# Tuning a helical minibinder against EthD

The target is the ethyl tert-butyl ether degradation protein EthD from Mycobacteriaceae: MSILMVTYVGDSTSRFDRKYYDTQHISLVQQAWGQFGLQRTEVFYAVDAGQYPDVVVMCLCHFADRAGLDRALAAAESESVVADIASFTDITPMRTIIAAAAS

The starting design is a 90-residue minibinder: SQKERRAKLKKLVRKSVTTIKLLLAVLAKRETKKTRKANESAVAQVVREFAKQIREFIRKHPVKGGKKLLRLFFRKVRKAIREQRRKQQQ

Folding the sequences together gives this model.
């Protein structure tokens, strides 16, 4: 099992439309990558006690295996995922592949 | 400019540490005895990836104090890991 970690790291003034991301963008991701073994997506928002906390959003995309993850990133369907980013944020995401924790 | 490049590097370090703190918190909330070692490995992998990005920035955009900022990144990451472990023991 392999995880794609997608991270949006902005500052306190960064635009990030949580409702659109949680519903519209995540649905598009699942539609685009389901065929490549995407099994689950989890979205986390940083909770910081600071006065004007930075926008930090992380999505863990759980794939059945590394080969499927690699195919998803290379697939033409990913063009729609990338194009949709502007609909909810101006932050350029960081993508990191990590080994899944044993369950 | 040197000033602009240094400011961008400081920002990259800060954002990277913040991301690692979020990852630490997420993994800790779901951690079991069976997953602890795997969680530690996943965090180490992400730390290495961010360190690689910081080193690449310094290589492409040499700035005075760049290596010091990379050391600061590791210091802050080690502190974050220790603090998260203390919370889990309470």
């Amino acid at each position: 099992m392999s995880i794609l970690m997608v991270t949006y790291v902005g500052d306190s003034t960064s635009r990030f439309d949580r409702k659109y991301y949680d519903t519209q963008h995540i649905s598009l991701v699942q539609q685009a990558w389901g065929q490549f073994g995407l099994q689950r997506t989890e979205v986390f928002y940083a909770v910081d006690a600071g006065q004007y906390p930075d926008v930090v959003v992380m999505c863990l995309c759980h794939f059945a295996d590394r080969a499927g993850l690699d195919r998803a990133l290379a697939a033409a369907e990913s063009e729609s995922v990338v194009a949709d980013i502007a609909s909810f944020t101006d932050i350029t995401p960081m993508r990191t592949i990590i080994a899944a924790a044993a369950s | 400019s040197q000033k602009e490049r240094r400011a961008k590097l400081k920002k990259l370090v800060r954002k990277s540490v913040t991301t690692i703190k979020l990852l630490l918190a997420v993994l800790a909330k779901r951690e079991t005895k069976k997953t602890r070692k795997a969680n530690e490995s996943a965090v180490a992998q992400v730390v290495r990836e961010f360190a690689k990005q910081i080193r690449e920035f310094i290589r492409k955009h040499p700035v005075k104090g760049g290596k010091k900022l990379l050391r600061l990144f590791f210091r802050k990451v080690r502190k974050a890991i220790r603090e998260q472990r203390r919370k889990q023991q309470q």

The site lies mostly on the target's β-strands. Nonpolar target residues, including Met5, Val9, Phe44, Val56, Met58, Met94 and Ile98, share it with the charged Arg40, Glu42 and Asp54. The binder meets this surface with its first and second helices.

All structures and binding effects described here are computed, not measured. Each candidate makes one substitution in the parent, the best binder design so far.

## 1. Leu22Pro

Binder Leu22, in helix 1, rests against target Ala46 and Met58. With proline here, predicted affinity is severely compromised. No reliable bound arrangement emerges, probably because proline both removes nonpolar bulk and lacks the backbone NH that a helix needs.

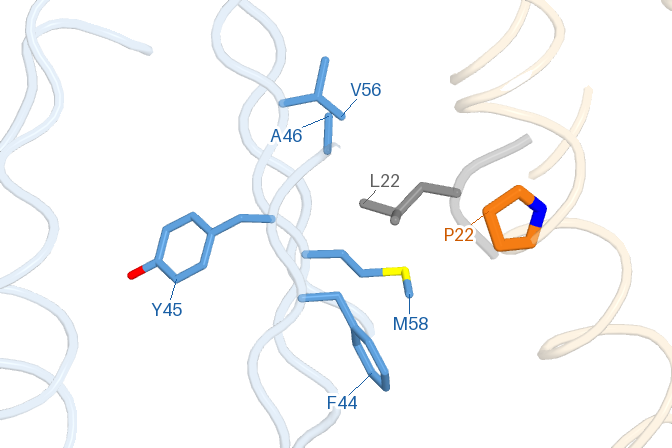
Leu22Pro, with the old side chain gray, the new one orange and target residues, including Ala46 and Met58, blue. Throughout, dashed lines are the polar contacts of just the one model drawn; a bond that most other predictions lack is treated as absent in the text.

## 2. Val46Gln

In helix 2, binder Val46 touches target Met5 and Ile98. What Val46Gln does to modelled binding is weaken it sharply. The binder's placement becomes uncertain, suggesting that a polar amide is poorly accommodated between these nonpolar side chains.

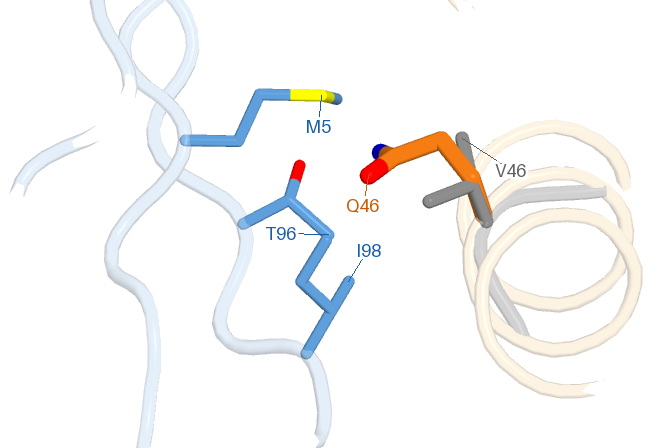
Val46Gln overlaid on the parent's pose, near target Met5, Thr96 and Ile98.

## 3. Arg30Thr

Binder Arg30, in helix 1, forms a salt bridge with target Glu42 while lying near the like-charged target Arg40. Think of Arg30Thr as a large predicted downgrade. Threonine makes no lasting contact, the binder shifts, and its Val26 loses target Met58. The salt bridge appears to be worth more than any repulsion costs.

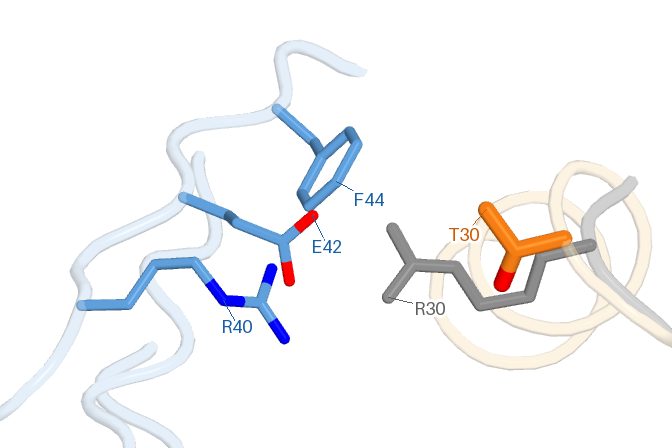
Arg30Thr beside target Arg40, Glu42 and Phe44.

## 4. Phe50Ser

Binder Phe50, in helix 2, leans on target Met94. For the Phe50Ser candidate, binding is expected to stay about the same. Serine has no persistent partner on the target, so the ring's contact seems dispensable. The parent keeps phenylalanine.

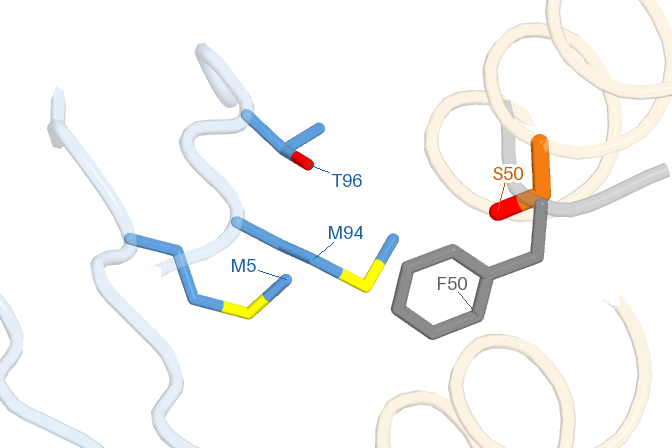
Phe50Ser with target Met5, Met94 and Thr96.

## 5. Leu23Pro

Binder Leu23, in helix 1, sits against target Met5 and Met58. For Leu23Pro, the computed call is binding much weaker than the parent's. No dependable complex is found, and a distorted helix and lost packing are both plausible causes.

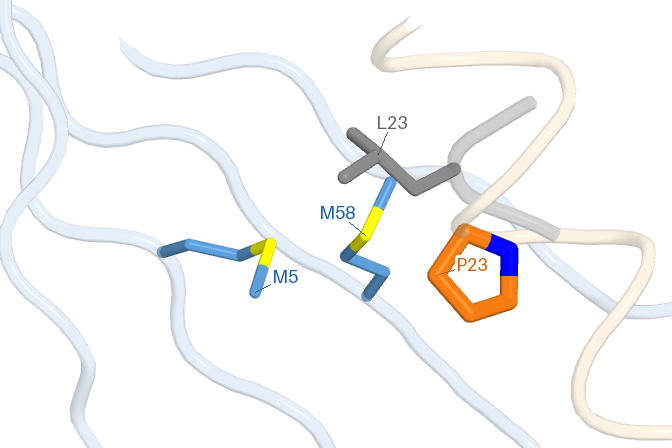
Leu23Pro near target Met5 and Met58.

## 6. Gln45Tyr

Binder Gln45, in helix 2, hydrogen-bonds to the backbone of target Ile97 and Ala99 and touches Ile98 between them. Against the parent, Gln45Tyr is predicted to make a poorer binder. Tyrosine keeps the Ile98 contact but neither hydrogen bond, and binder Leu23 loses target Met5. An amide, able to donate and accept through separate atoms, probably matches this strand's backbone better.

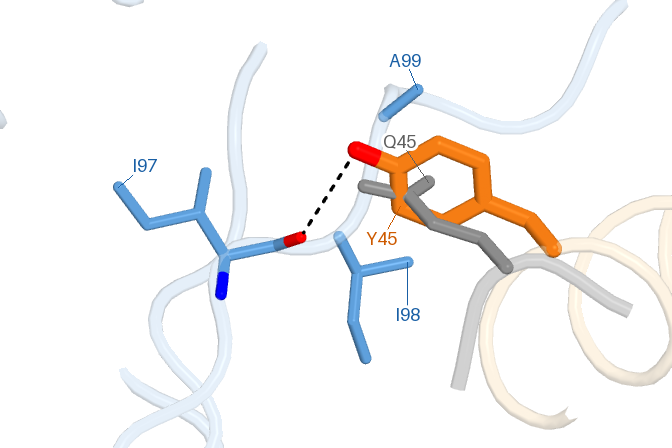
Gln45Tyr alongside target Ile97, Ile98 and Ala99.

## 7. Thr19Tyr

Binder Thr19, in helix 1, contacts target Thr7. Predicted affinity for Thr19Tyr is heavily compromised. The binder cannot be placed with confidence, perhaps because the ring is too large for the gap between helix and sheet.

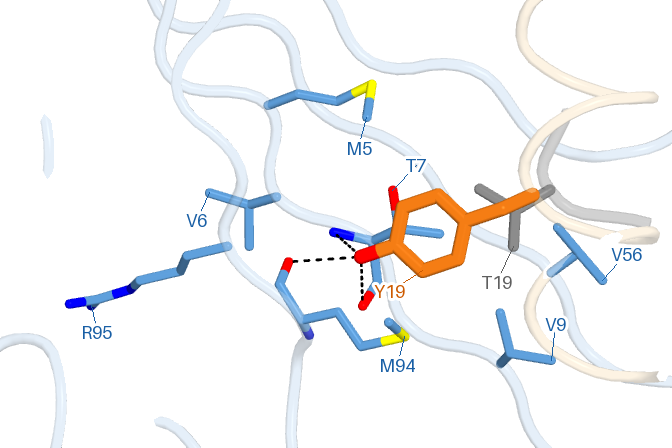
Thr19Tyr among target residues including Met5, Thr7 and Val9.

## 8. Thr35Ile

Binder Thr35, in helix 2, only grazes target Ala102 and Ser103. The computed effect of Thr35Ile is to weaken binding greatly. Isoleucine still brushes Ala102, while binder Val26 loses target Met58. These small changes do not explain so large a drop.

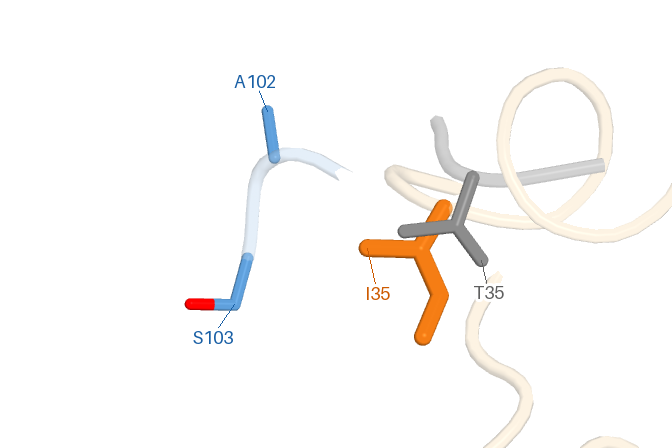
Thr35Ile near target Ala102 and Ser103.

## 9. Arg30Tyr

Tyrosine now replaces binder Arg30, the salt-bridge partner of target Glu42. Consider it a major downgrade to modelled binding. No trustworthy pose results. As with threonine, losing the positive charge is the likely cause, and a bulkier side chain does not compensate.

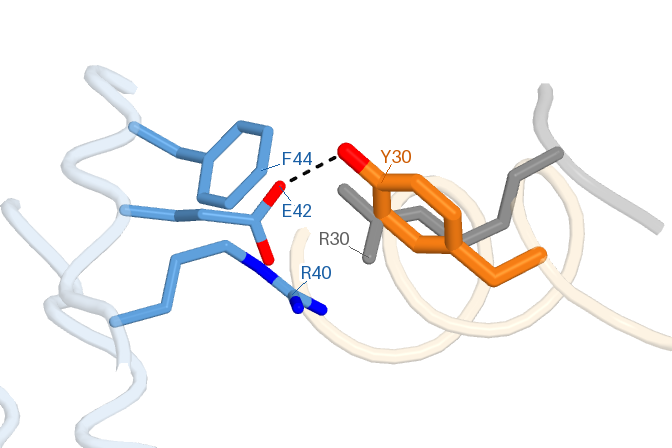
Arg30Tyr with target Arg40, Glu42 and Phe44.

## 10. Leu23Ile

Binder Leu23, which meets target Met5 and Met58, becomes its isomer isoleucine. For this candidate, predicted binding deteriorates steeply, and the bound position is unresolved. Nonpolar character alone seems insufficient: isoleucine branches closer to the backbone and may fit the methionines poorly.

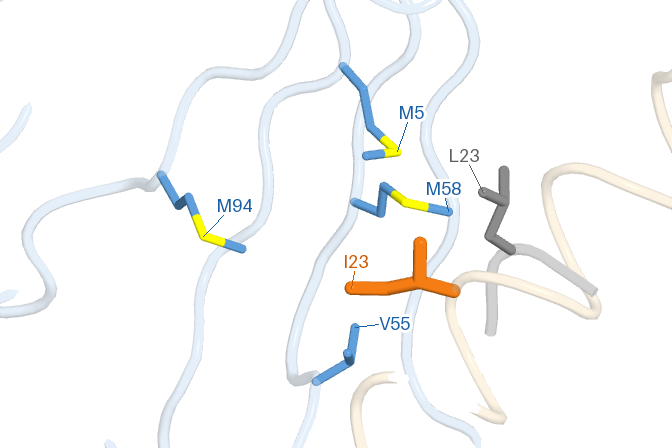
Leu23Ile amid target Met5, Val55, Met58 and Met94.

## 11. Arg14Pro

Binder Arg14, in helix 1, makes a salt bridge with target Asp54. The prediction for Arg14Pro is far weaker binding than the parent's, with no settled pose. Proline removes the charge and probably strains the helix, and this candidate cannot separate those effects.

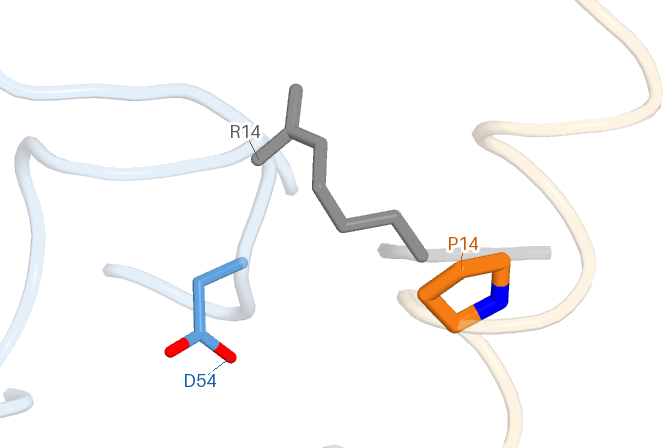
Arg14Pro beside target Asp54.

## 12. Thr18Asn

Binder Thr18, in helix 1, lies against target Val56. Compared with the parent, Thr18Asn is predicted to give a much poorer binder. Its placement is unreliable. Asparagine lacks threonine's methyl group and is more polar, which likely suits the target valine badly.

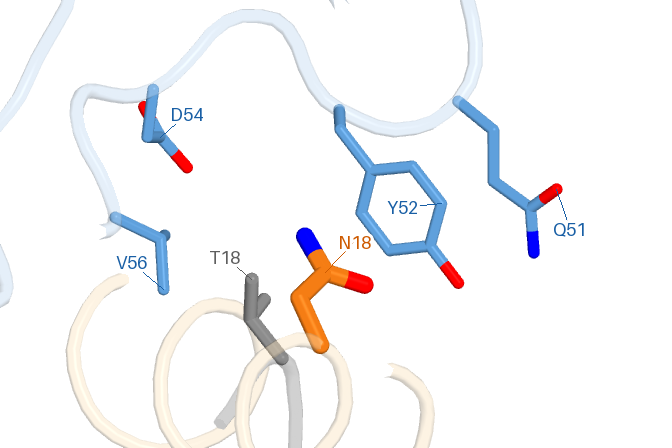
Thr18Asn with target Gln51, Tyr52, Asp54 and Val56.

## 13. Val46Glu

Glutamate replaces binder Val46, the neighbor of target Met5 and Ile98. Computed affinity is badly compromised, and no convincing complex appears. Burying a charge is costly, and together with Val46Gln this suggests that the position needs a nonpolar side chain.

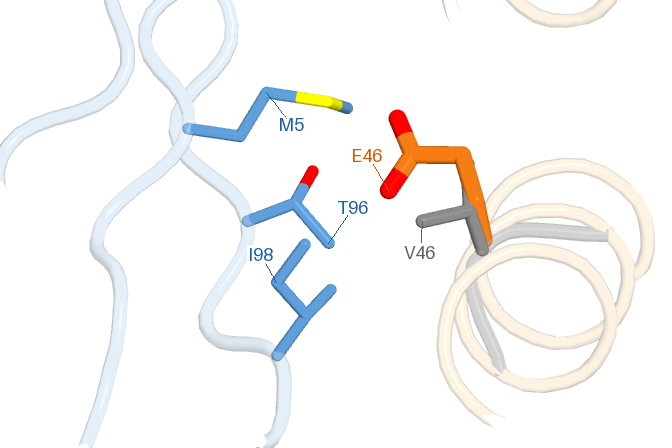
Val46Glu overlaid on the parent's pose, near target Met5, Thr96 and Ile98.

## 14. Thr18Val

Binder Thr18, touching target Val56, trades its hydroxyl for a methyl. What Thr18Val does to predicted binding is strengthen it. Valine contacts target Val9 and Tyr52 as well as Val56, although binder Gln45 loses its hydrogen bond to target Ile97. Read alongside Thr18Asn, this points to a patch that prefers nonpolar surface. This candidate becomes the parent.

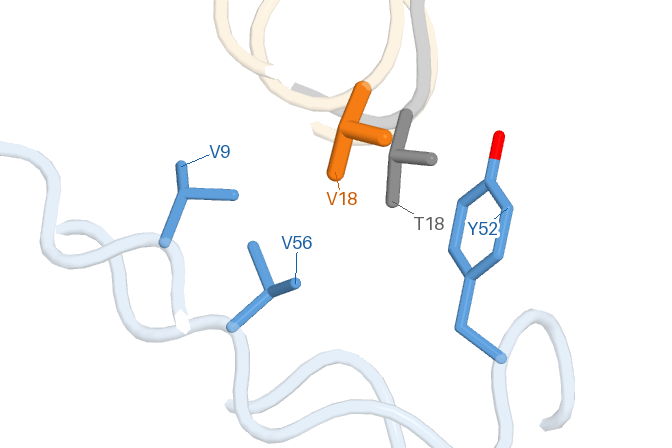
Thr18Val with target Val9, Tyr52 and Val56.

## 15. Ala38Val

Binder Ala38, in helix 2, only skims target Ala101 in the new parent. Think of Ala38Val as roughly neutral for modelled binding. Valine settles more fully against Ala101, but this peripheral contact seems to add little, and it is not carried forward.

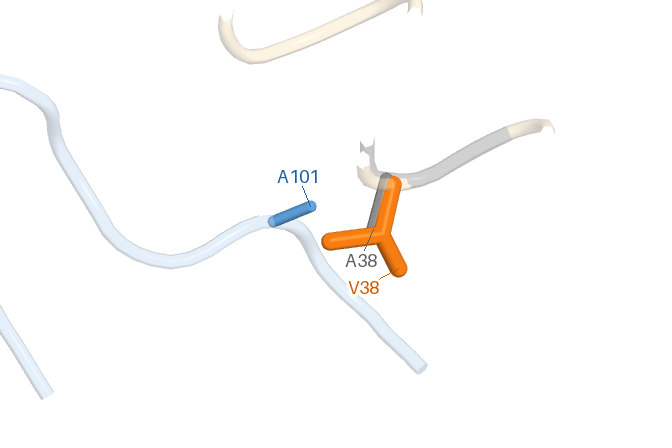
Ala38Val next to target Ala101.

## 16. Leu22Phe

In the current parent, binder Leu22 touches target Met58. For the Leu22Phe candidate, binding is expected to improve. The ring keeps Met58 and reaches target Phe44, Tyr45, Ala46 and Val56. It probably fills this nonpolar patch more completely and, unlike proline, preserves the helix.

Elsewhere, binder Lys15 gains a hydrogen bond to the backbone of target Val9, and binder Arg30 is no longer close to target Arg40. Binder Lys21 and Val26 lose target Tyr52 and Met58, respectively. Phe22 joins Val18 in the parent.

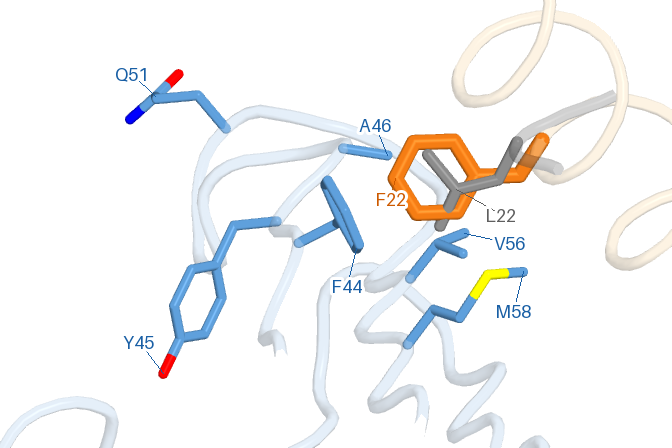
Leu22Phe among target residues including Phe44, Tyr45, Ala46, Val56 and Met58.

## 17. Val63Phe

Binder Val63 sits in a loop with no stable target contact. The computed call for Val63Phe is binding essentially unchanged from the parent. Phenylalanine does not engage the target either, which likely explains the result. Valine stays.

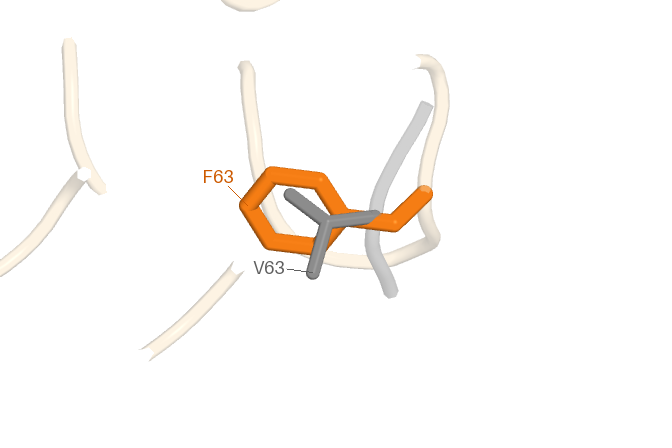
Val63Phe, with no target residue near enough to draw.

## 18. Ala25Glu

Binder Ala25, in helix 1, has no consistent partner on the target. Against the parent, Ala25Glu is predicted to leave binding about the same. Glutamate touches and hydrogen-bonds to target Tyr52, but the cost of shedding water may cancel the gain. The substitution is not kept.

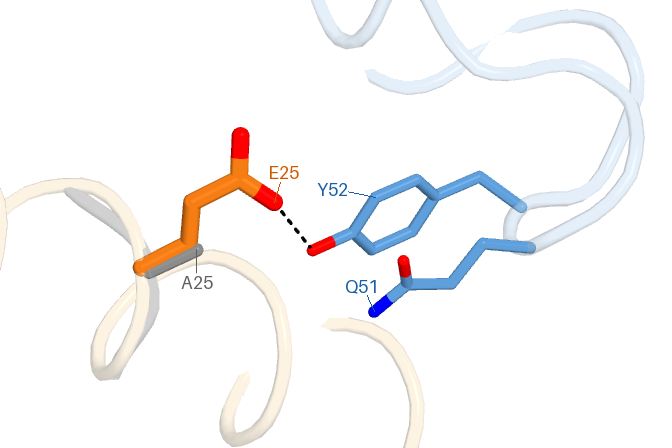
Ala25Glu near target Gln51 and Tyr52.

## 19. Gln53Arg

Binder Gln53, in helix 2, makes only glancing contact with target Arg95 and Thr96. Predicted affinity for Gln53Arg is improved. The new arginine hydrogen-bonds to the backbone of target Arg95, plausibly thanks to its longer reach. Binder Arg14 also gains a hydrogen bond to the backbone of target Gly10, while binder Lys15 loses target Met94. The substitution is kept.

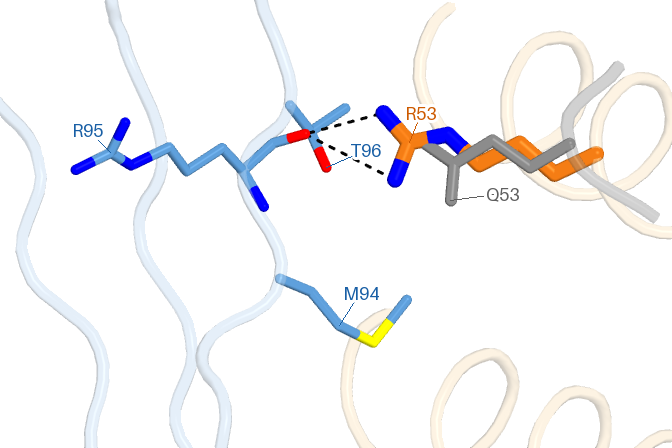
Gln53Arg beside target Met94, Arg95 and Thr96.

## The resulting design

The best design combines Thr18Val, Leu22Phe and Gln53Arg. It is predicted to bind far better than the starting design, with a confidently modelled interface.

Its sequence is: SQKERRAKLKKLVRKSVVTIKFLLAVLAKRETKKTRKANESAVAQVVREFAKRIREFIRKHPVKGGKKLLRLFFRKVRKAIREQRRKQQQ

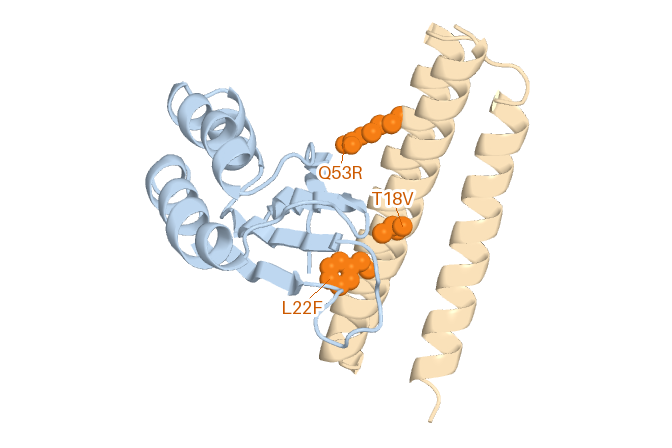
The final complex, with the target pale blue, the binder pale orange and the substituted side chains as orange spheres.

## What EthD wants from a binder

The predictions favor a well-fitted nonpolar center. On binder helix 1, that means valine at 18 against target Val9 and Val56, phenylalanine at 22 across the patch around target Phe44 and Met58, and leucine at 23 against target Met5 and Met58. Position 19 favors compact threonine over tyrosine. On helix 2, valine at 46 covers target Met5 and Ile98.

Around this center, they favor polar side chains with specific partners. Binder Arg30 pairs with target Glu42, and binder Arg14 with target Asp54, though only proline was tried in place of Arg14. Binder Gln45 and Arg53 hydrogen-bond to the target backbone at Ala99 and Arg95.

They disfavor proline in binder helix 1, asparagine at 18, tyrosine at 19 or 45, isoleucine at 23 or 35, polar residues at 46 and loss of the positive charge at 30. Extra contacts from positions 25 and 38 bring no clear predicted gain, so fit at the center appears to matter more than contact added at the margins.